The target is an acylphosphatase from Planctomycetota.

Target sequence: MQTCKHVHYRGRVQGVGFRMTTKRIAEGFAVTGYVRNLPDGGVEVVASGESGEVAAFLAAVSERMGSLIREQTMADVACDSFSSFEIRI

Starting antibody Fv, numbered sequentially along each chain: VH: EVQLVESGGGLVQPGGSLRLSCAASGFTFSLSPMHWVRQAPGKGLEWVASILPFKGKTSYADSVKGRFTISADTSKNTAYLQMNSLRAEDTAVYYCARRHSYYDSSSGSAILVHYWGQGTLVTVSS VL: DIQMTQSPSSLSASVGDRVTITCRASQSIYSFLAWYQQKPGKAPKLLIYSASNLQSGVPSRFSGSRSGTDFTLTISSLQPEDFATYYCQQYDPSLPWTFGQGTKVEIK

Predicted structure:
Amino acid sequence: MQTCKHVHYRGRVQGVGFRMTTKRIAEGFAVTGYVRNLPDGGVEVVASGESGEVAAFLAAVSERMGSLIREQTMADVACDSFSSFEIRI
Amino acid sequence: EVQLVESGGGLVQPGGSLRLSCAASGFTFSLSPMHWVRQAPGKGLEWVASILPFKGKTSYADSVKGRFTISADTSKNTAYLQMNSLRAEDTAVYYCARRHSYYDSSSGSAILVHYWGQGTLVTVSS
Amino acid sequence: DIQMTQSPSSLSASVGDRVTITCRASQSIYSFLAWYQQKPGKAPKLLIYSASNLQSGVPSRFSGSRSGTDFTLTISSLQPEDFATYYCQQYDPSLPWTFGQGTKVEIK
Repeated sequence: MQTCKHVHYRGRVQGVGFRMTTKRIAEGFAVTGYVRNLPDGGVEVVASGESGEVAAFLAAVSERMGSLIREQTMADVACDSFSSFEIRI
Repeated sequence: EVQLVESGGGLVQPGGSLRLSCAASGFTFSLSPMHWVRQAPGKGLEWVASILPFKGKTSYADSVKGRFTISADTSKNTAYLQMNSLRAEDTAVYYCARRHSYYDSSSGSAILVHYWGQGTLVTVSS
Repeated sequence: DIQMTQSPSSLSASVGDRVTITCRASQSIYSFLAWYQQKPGKAPKLLIYSASNLQSGVPSRFSGSRSGTDFTLTISSLQPEDFATYYCQQYDPSLPWTFGQGTKVEIK
């Protein structure tokens, strides 16, 4: 089943390699979407793919970056068409 | 119900070539990662190569770079390992392995399953 | 390159014994660690994923734990079907897969 998730990360998440690490993790999963710094000092991730693959990808991000994340919120979002997983500005 | 079946093993002389196949059934998600792992007689497990068909990304162990090529045909749920310039030290049982993930709503977690085939024997001997 | 150092290389035990096998990663792999059981002539069977999660259908006498880069597989009460070789495997998505050298568990 196709799923599309938006995650808002808060904590010490900017200026620490969060976006690059997230993109590297995504290279091991069948997901598309993006990671982006937000003006509030947080980071957002949008991930699209099969429900299990998206869940496993997001779990890997939390495992790798968990000590830097103070809070995260997740929501379902409309599935946009992405060709890859990229860093956005 | 998920099955991975390797084929293409056999006896080959040094310098020869073989192509291994790993066909998946009972599972239609052909874009997930696939891996080849080998085990020489009486030895441990050694990773050989991986492919993520969704992104076309491949990687290889140093011992096989330039000699082996992994590929996939996603329409057939099949991965291949083309082995060229074979050496005696390539003698092993070759397994294919595949990671599959699914979401378990009752636990709220991703569940990982690693499937393995039964292996195909490659013997490199003069 | 990451190394997975598994110990012991072999052990002898009796049915009912508590068995502990360890695996050390040369760098952090977080919880990207799996444990496999392999019997002669068979493919490896996944026991534990994510360092501590029991795979479906695996008896509860098997458990896994992590302390930093040290990982442990424990069999709380060894059964006759548990005599086999055990492997740890790191599967960090940013790294090539790496296996420990294996631990053969034999009847005393």

All structures and binding effects are computed predictions, not measurements.

## Mutant 1: VH Y102E and A110P

Both mutations lie in CDR-H3, where VH Tyr102 grazes target Gly52 and VH Ala110 rests on the helical target residues Ala55 and Ala56. Their predicted effect on binding, judged against the starting design, is an improvement, and this mutant becomes the parent. VH Glu102 remains peripheral, while VH Pro110 also reaches target Ala59. Proline may suit this alanine-rich surface and stiffen the loop, although neither mutation is isolated.

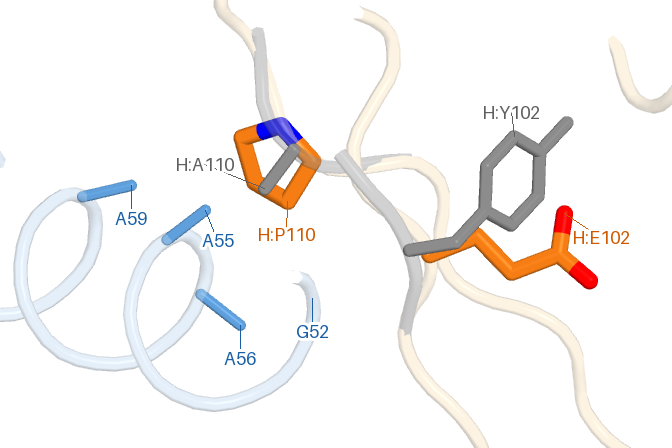
VH A110P and Y102E with target Gly52, Ala55, Ala56 and Ala59, showing old side chains in gray, new ones in orange and target residues in blue. The close-ups each come from a single predicted structure, whose polar contacts are dashed; a bond that most other predictions lack is treated as absent in the text.

## Mutant 2: VH L31Y and E102G

VH Leu31 in CDR-H1 only brushes target Ala30, as VH Glu102 does target Gly52. After these mutations, the modelled binder holds the target more loosely than the parent does. Both replacements remain marginal, but VH Phe54 loses target Val31 and VH Ser101 loses target Gly52, suggesting an indirect cost.

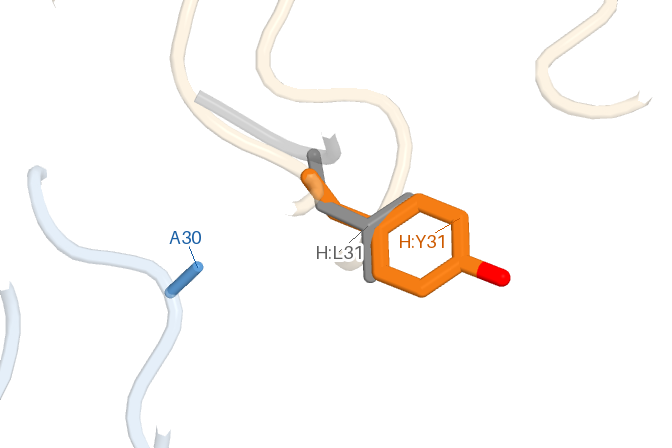
VH L31Y with target Ala30.

## Mutant 3: VH P110T

VH Pro110 lies against target Ala55, Ala56 and Ala59. With threonine in place, predicted binding is weaker than for the parent. Contact with target Ala59 disappears, and packing loosens elsewhere. Proline's rigid, nonpolar ring probably suits this helix face better than a hydroxyl-bearing side chain.

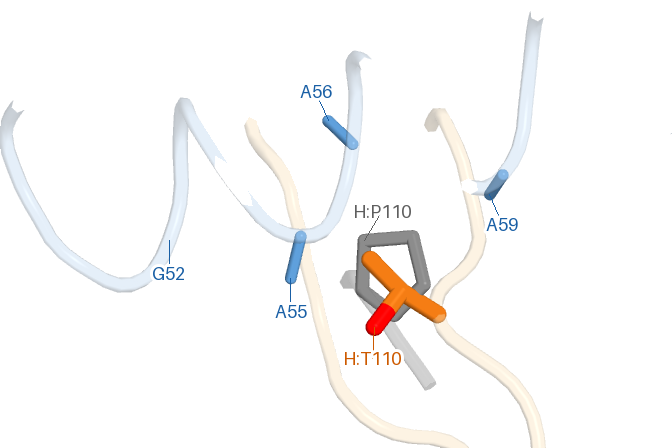
VH P110T with target Gly52, Ala55, Ala56 and Ala59.

## Mutant 4: VH L52F and R99K

VH Leu52 in CDR-H2 contacts target Gly28 and Phe29. VH Arg99 in CDR-H3 hydrogen-bonds to the target Gly28 backbone, touches Phe29 and forms a salt bridge with Glu53. Introducing both mutations leaves predicted binding steady, and the parent is retained. VH Phe52 extends to target Ala30, whereas VH Lys99 makes no lasting contact, so a gain may offset a loss.

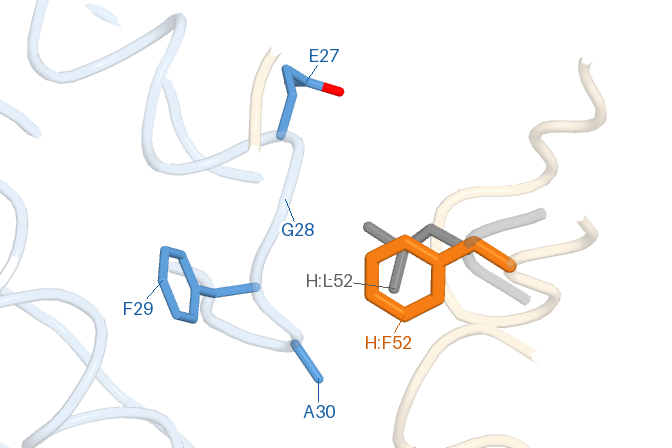
VH L52F with target Glu27, Gly28, Phe29 and Ala30.

## Mutant 5: VL S94N

VL Ser94 in CDR-L3 hydrogen-bonds to target Arg64. S94N is expected to strengthen the complex, and this mutant becomes the parent. Asparagine keeps that bond, packs against target Arg24 and hydrogen-bonds to its backbone. The longer amide apparently bridges both sites, outweighing the lost salt bridge between VH Lys57 and target Glu27.

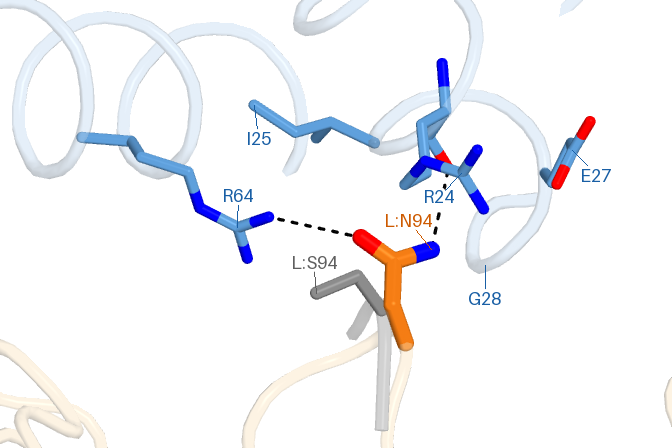
VL S94N with target Arg24, Ile25, Glu27, Gly28 and Arg64.

## Mutant 6: VH Y103W

VH Tyr103 in CDR-H3 leans on target Ser51 and Ala55. The computed affinity of the Y103W mutant comes out behind the parent's. Tryptophan hydrogen-bonds to target Ser51 and reaches Met74, but VH Arg99 loses its backbone bond to target Gly28 and VH Pro110 loses target Ala56. The larger ring may displace the rest of the loop.

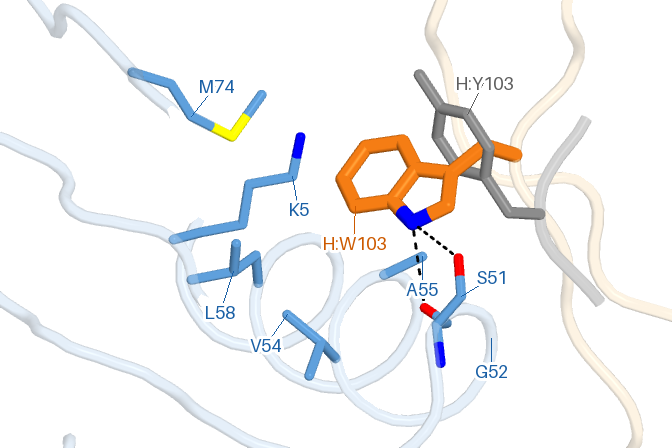
VH Y103W with target Lys5, Ser51, Gly52, Val54, Ala55, Leu58 and Met74.

## Mutant 7: VH L52F and E102Y

In the current parent, VH Leu52 only skims target Glu27 through Ala30, and VH Glu102 grazes target Gly52. The predicted effect of this pair is an improvement, and both mutations are carried forward. VH Phe52 covers target Gly28, Phe29 and Ala30, and VH Ser101 gains a hydrogen bond to target Glu53. The restored VH Tyr102 stays peripheral, so aromatic packing is the likelier cause, though it is not tested alone.

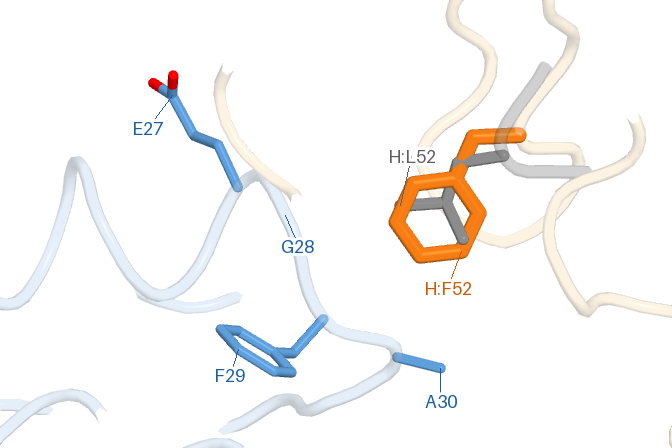
VH L52F with target Glu27, Gly28, Phe29 and Ala30.

## Mutant 8: VL Y30E and P93V

VL Tyr30 in CDR-L1 lies across target Glu63 and Arg64, and VL Pro93 in CDR-L3 sits against target Gly28 and Phe29. After these mutations, the modelled binder holds on far more loosely than the parent. Both replacements make only glancing contact, the binder shifts, and VH Phe52 loses target Phe29 and Ala30. Either original ring may help set the binding orientation.

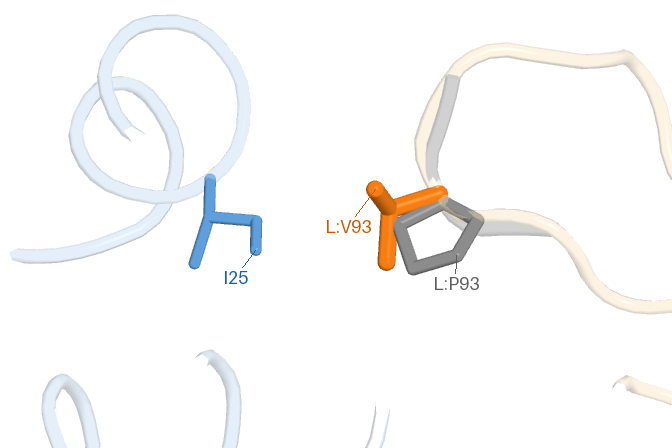
VL P93V with target Ile25, the parent overlaid on the new pose.

## Mutant 9: VH F29L and Y102S

VH Phe29 in CDR-H1 packs against target Ala30 and Glu50, while VH Tyr102 grazes target Gly52. With both mutations in place, predicted binding is weaker than for the parent. VH Leu29 has no stable contact, and VH Ser102 stays marginal. Hydrogen bonds from VH Ser101 to target Glu53 and from VL Asn94 to target Ile25 also vanish, so the cost may be indirect.

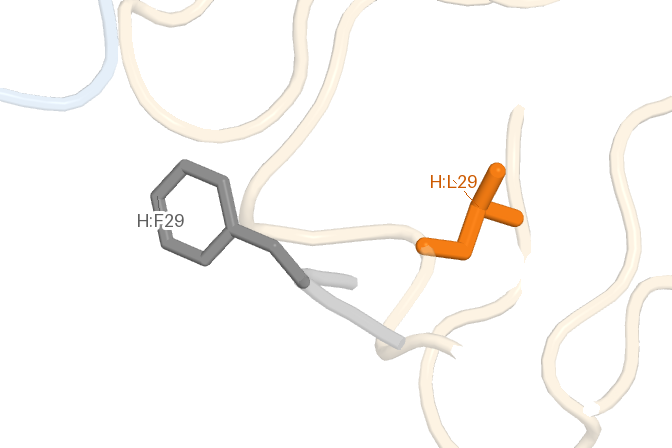
VH F29L, with the parent overlaid on the new pose and no target residue close enough to draw.

## Mutant 10: VL D92L

VL Asp92 in CDR-L3 forms a salt bridge with target Arg64. Introducing D92L gives much looser predicted binding. Leucine finds no lasting partner, and hydrogen bonds from VH Lys55 and Ser101 are also lost. This single mutation suggests that pairing a carboxylate with target Arg64 anchors the wider interface.

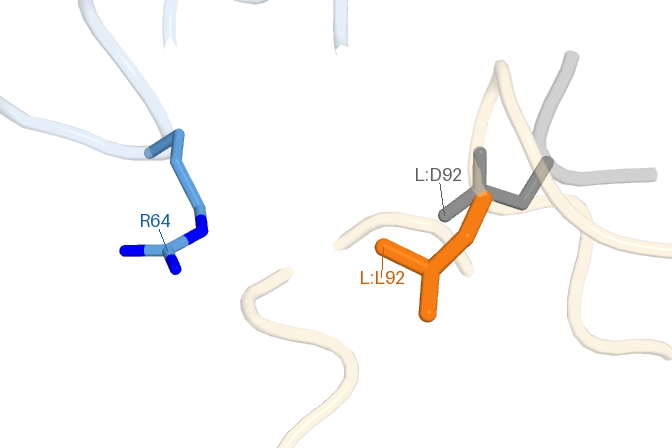
VL D92L with target Arg64.

## Mutant 11: VL S31V and N94D

VL Ser31 in CDR-L1 hydrogen-bonds to target Glu63 through its side chain and backbone. VL Asn94 bonds to target Arg64 and the backbone of Arg24 and Ile25. The mutations are expected to weaken the complex greatly. These bonds disappear, leaving VL Val31 merely touching target Glu63 and VL Asp94 touching target Arg24. Neither new side chain can donate a hydrogen bond, which probably matters, although their shares are unresolved.

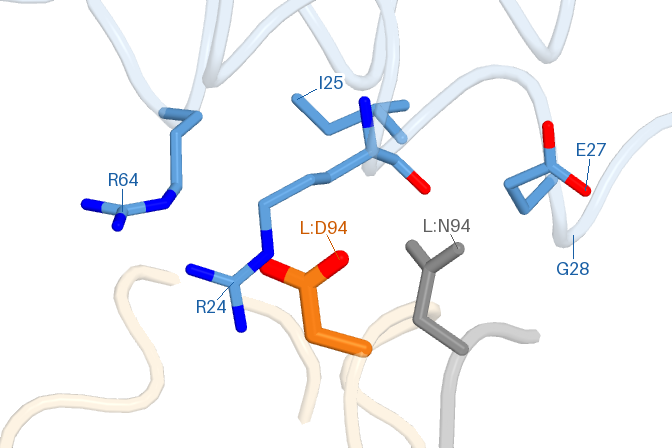
VL N94D with target Arg24, Ile25, Glu27, Gly28 and Arg64.

## Mutant 12: VH F52V and S101N

VH Phe52 covers target Gly28 through Ala30, and VH Ser101 in CDR-H3 contacts target Gly52 and hydrogen-bonds to Glu53. This mutant's computed affinity comes out behind the parent's. VH Asn101 preserves the bond and reaches target Ala56, whereas VH Val52 only brushes target Glu27. Lost aromatic packing is the more plausible cause.

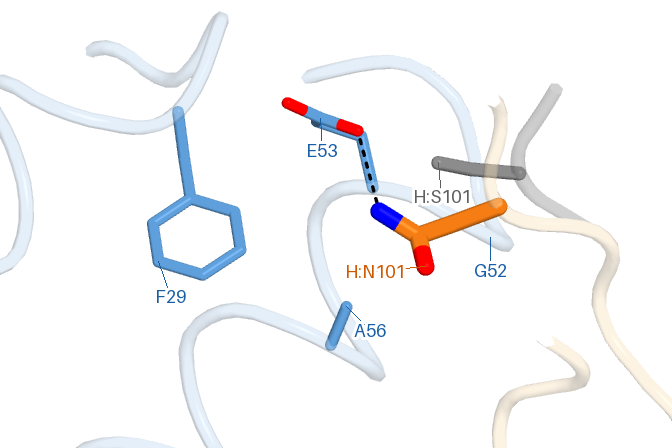
VH S101N with target Phe29, Gly52, Glu53 and Ala56.

## Mutant 13: VH F29K and VL P93R

VH Phe29 rests on target Ala30 and Glu50, and VL Pro93 on target Gly28 and Phe29. The predicted effect on binding is a large reduction. VH Lys29 hardly reaches target Glu50, VL Arg93 retains only target Phe29, and the binder shifts. Mutant 8 also shifts without VL Pro93, which implicates the proline without isolating it.

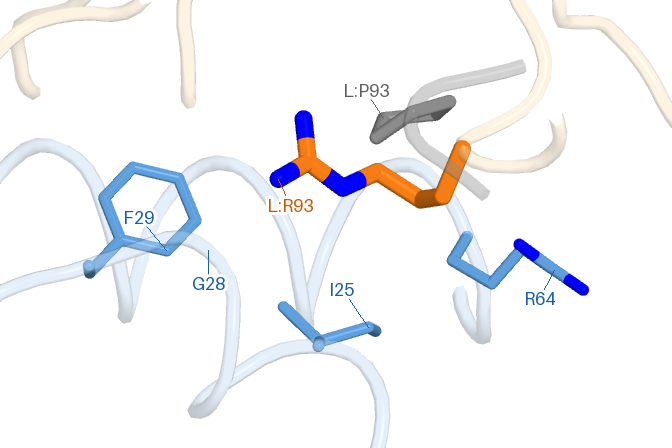
VL P93R with target Ile25, Gly28, Phe29 and Arg64, the parent overlaid on the new pose.

## Mutant 14: VH F29G and Y103I

VH Phe29 contacts target Ala30 and Glu50, while VH Tyr103 now only skims target Gly52 and Ala55. After these mutations, the modelled binder holds on about as tightly as the parent, which is retained. VH Gly29 loses its contacts, but VH Ile103 settles against target Ser51 and Ala55. Either the changes compensate or VH Phe29 contributes little.

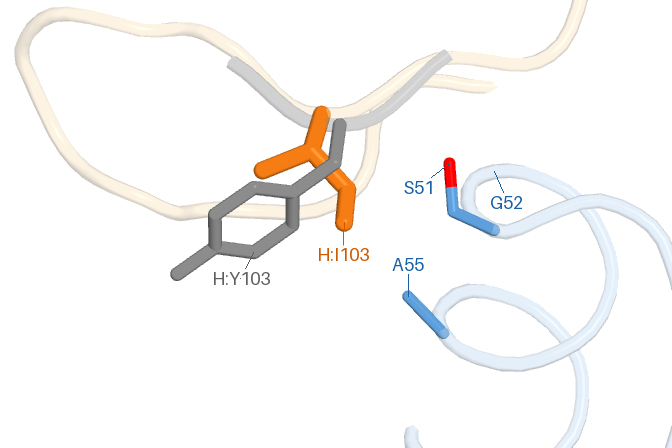
VH Y103I with target Ser51, Gly52 and Ala55.

## Mutant 15: VH Y103H and VL Y30D

VH Tyr103 skims target Gly52 and Ala55, and VL Tyr30 spans target Glu63 and Arg64. With both mutations in place, predicted binding is weaker than for the parent. VH His103 contacts target Ser51. VL Asp30 forms a salt bridge with target Arg64 but sits near the like-charged Glu63, where repulsion may erase the benefit.

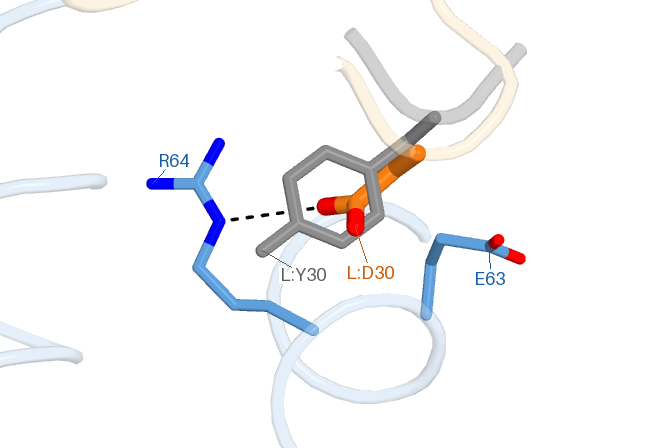
VL Y30D with target Glu63 and Arg64.

## What the predictions favor

The best design is mutant 7, which carries VH L52F, VH A110P and VL S94N and is predicted to bind far better than the starting Fv.

Final sequence: VH: EVQLVESGGGLVQPGGSLRLSCAASGFTFSLSPMHWVRQAPGKGLEWVASIFPFKGKTSYADSVKGRFTISADTSKNTAYLQMNSLRAEDTAVYYCARRHSYYDSSSGSPILVHYWGQGTLVTVSS VL: DIQMTQSPSSLSASVGDRVTITCRASQSIYSFLAWYQQKPGKAPKLLIYSASNLQSGVPSRFSGSRSGTDFTLTISSLQPEDFATYYCQQYDPNLPWTFGQGTKVEIK

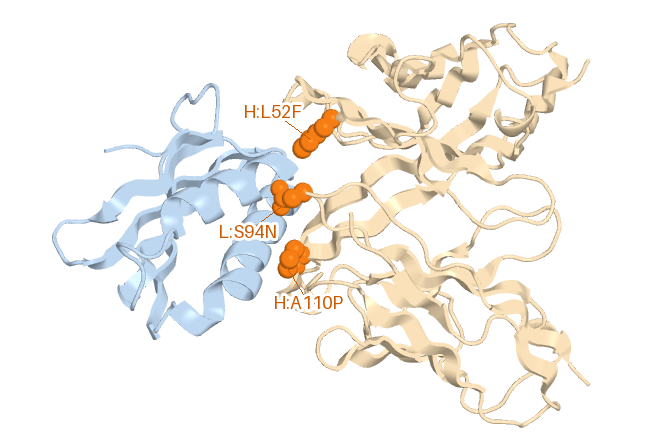
The final complex, with the target pale blue, the binder pale orange and side chains that differ from the start as orange spheres.

Around target Glu63 and Arg64, the predictions favor precisely placed polar groups: aspartate at VL 92, a neutral amide at VL 94 and a hydroxyl at VL 31, alongside the salt bridge from VL Arg66. Around target Gly28 through Thr32, they favor rings, with phenylalanine at VH 52 beside VH Phe54 and proline at VL 93. Proline at VH 110 suits the target's alanine-rich helix, while VH Arg99 and Ser101 engage target Glu53.

The clearest changes to avoid are loss of the VL 92 carboxylate, threonine at VH 110 and tryptophan at VH 103. Paired mutations also argue against replacing VL Pro93, shrinking VH Phe52, removing the hydrogen-bond donors at VL 31 and 94, and exchanging VL Tyr30 for an acid beside target Glu63.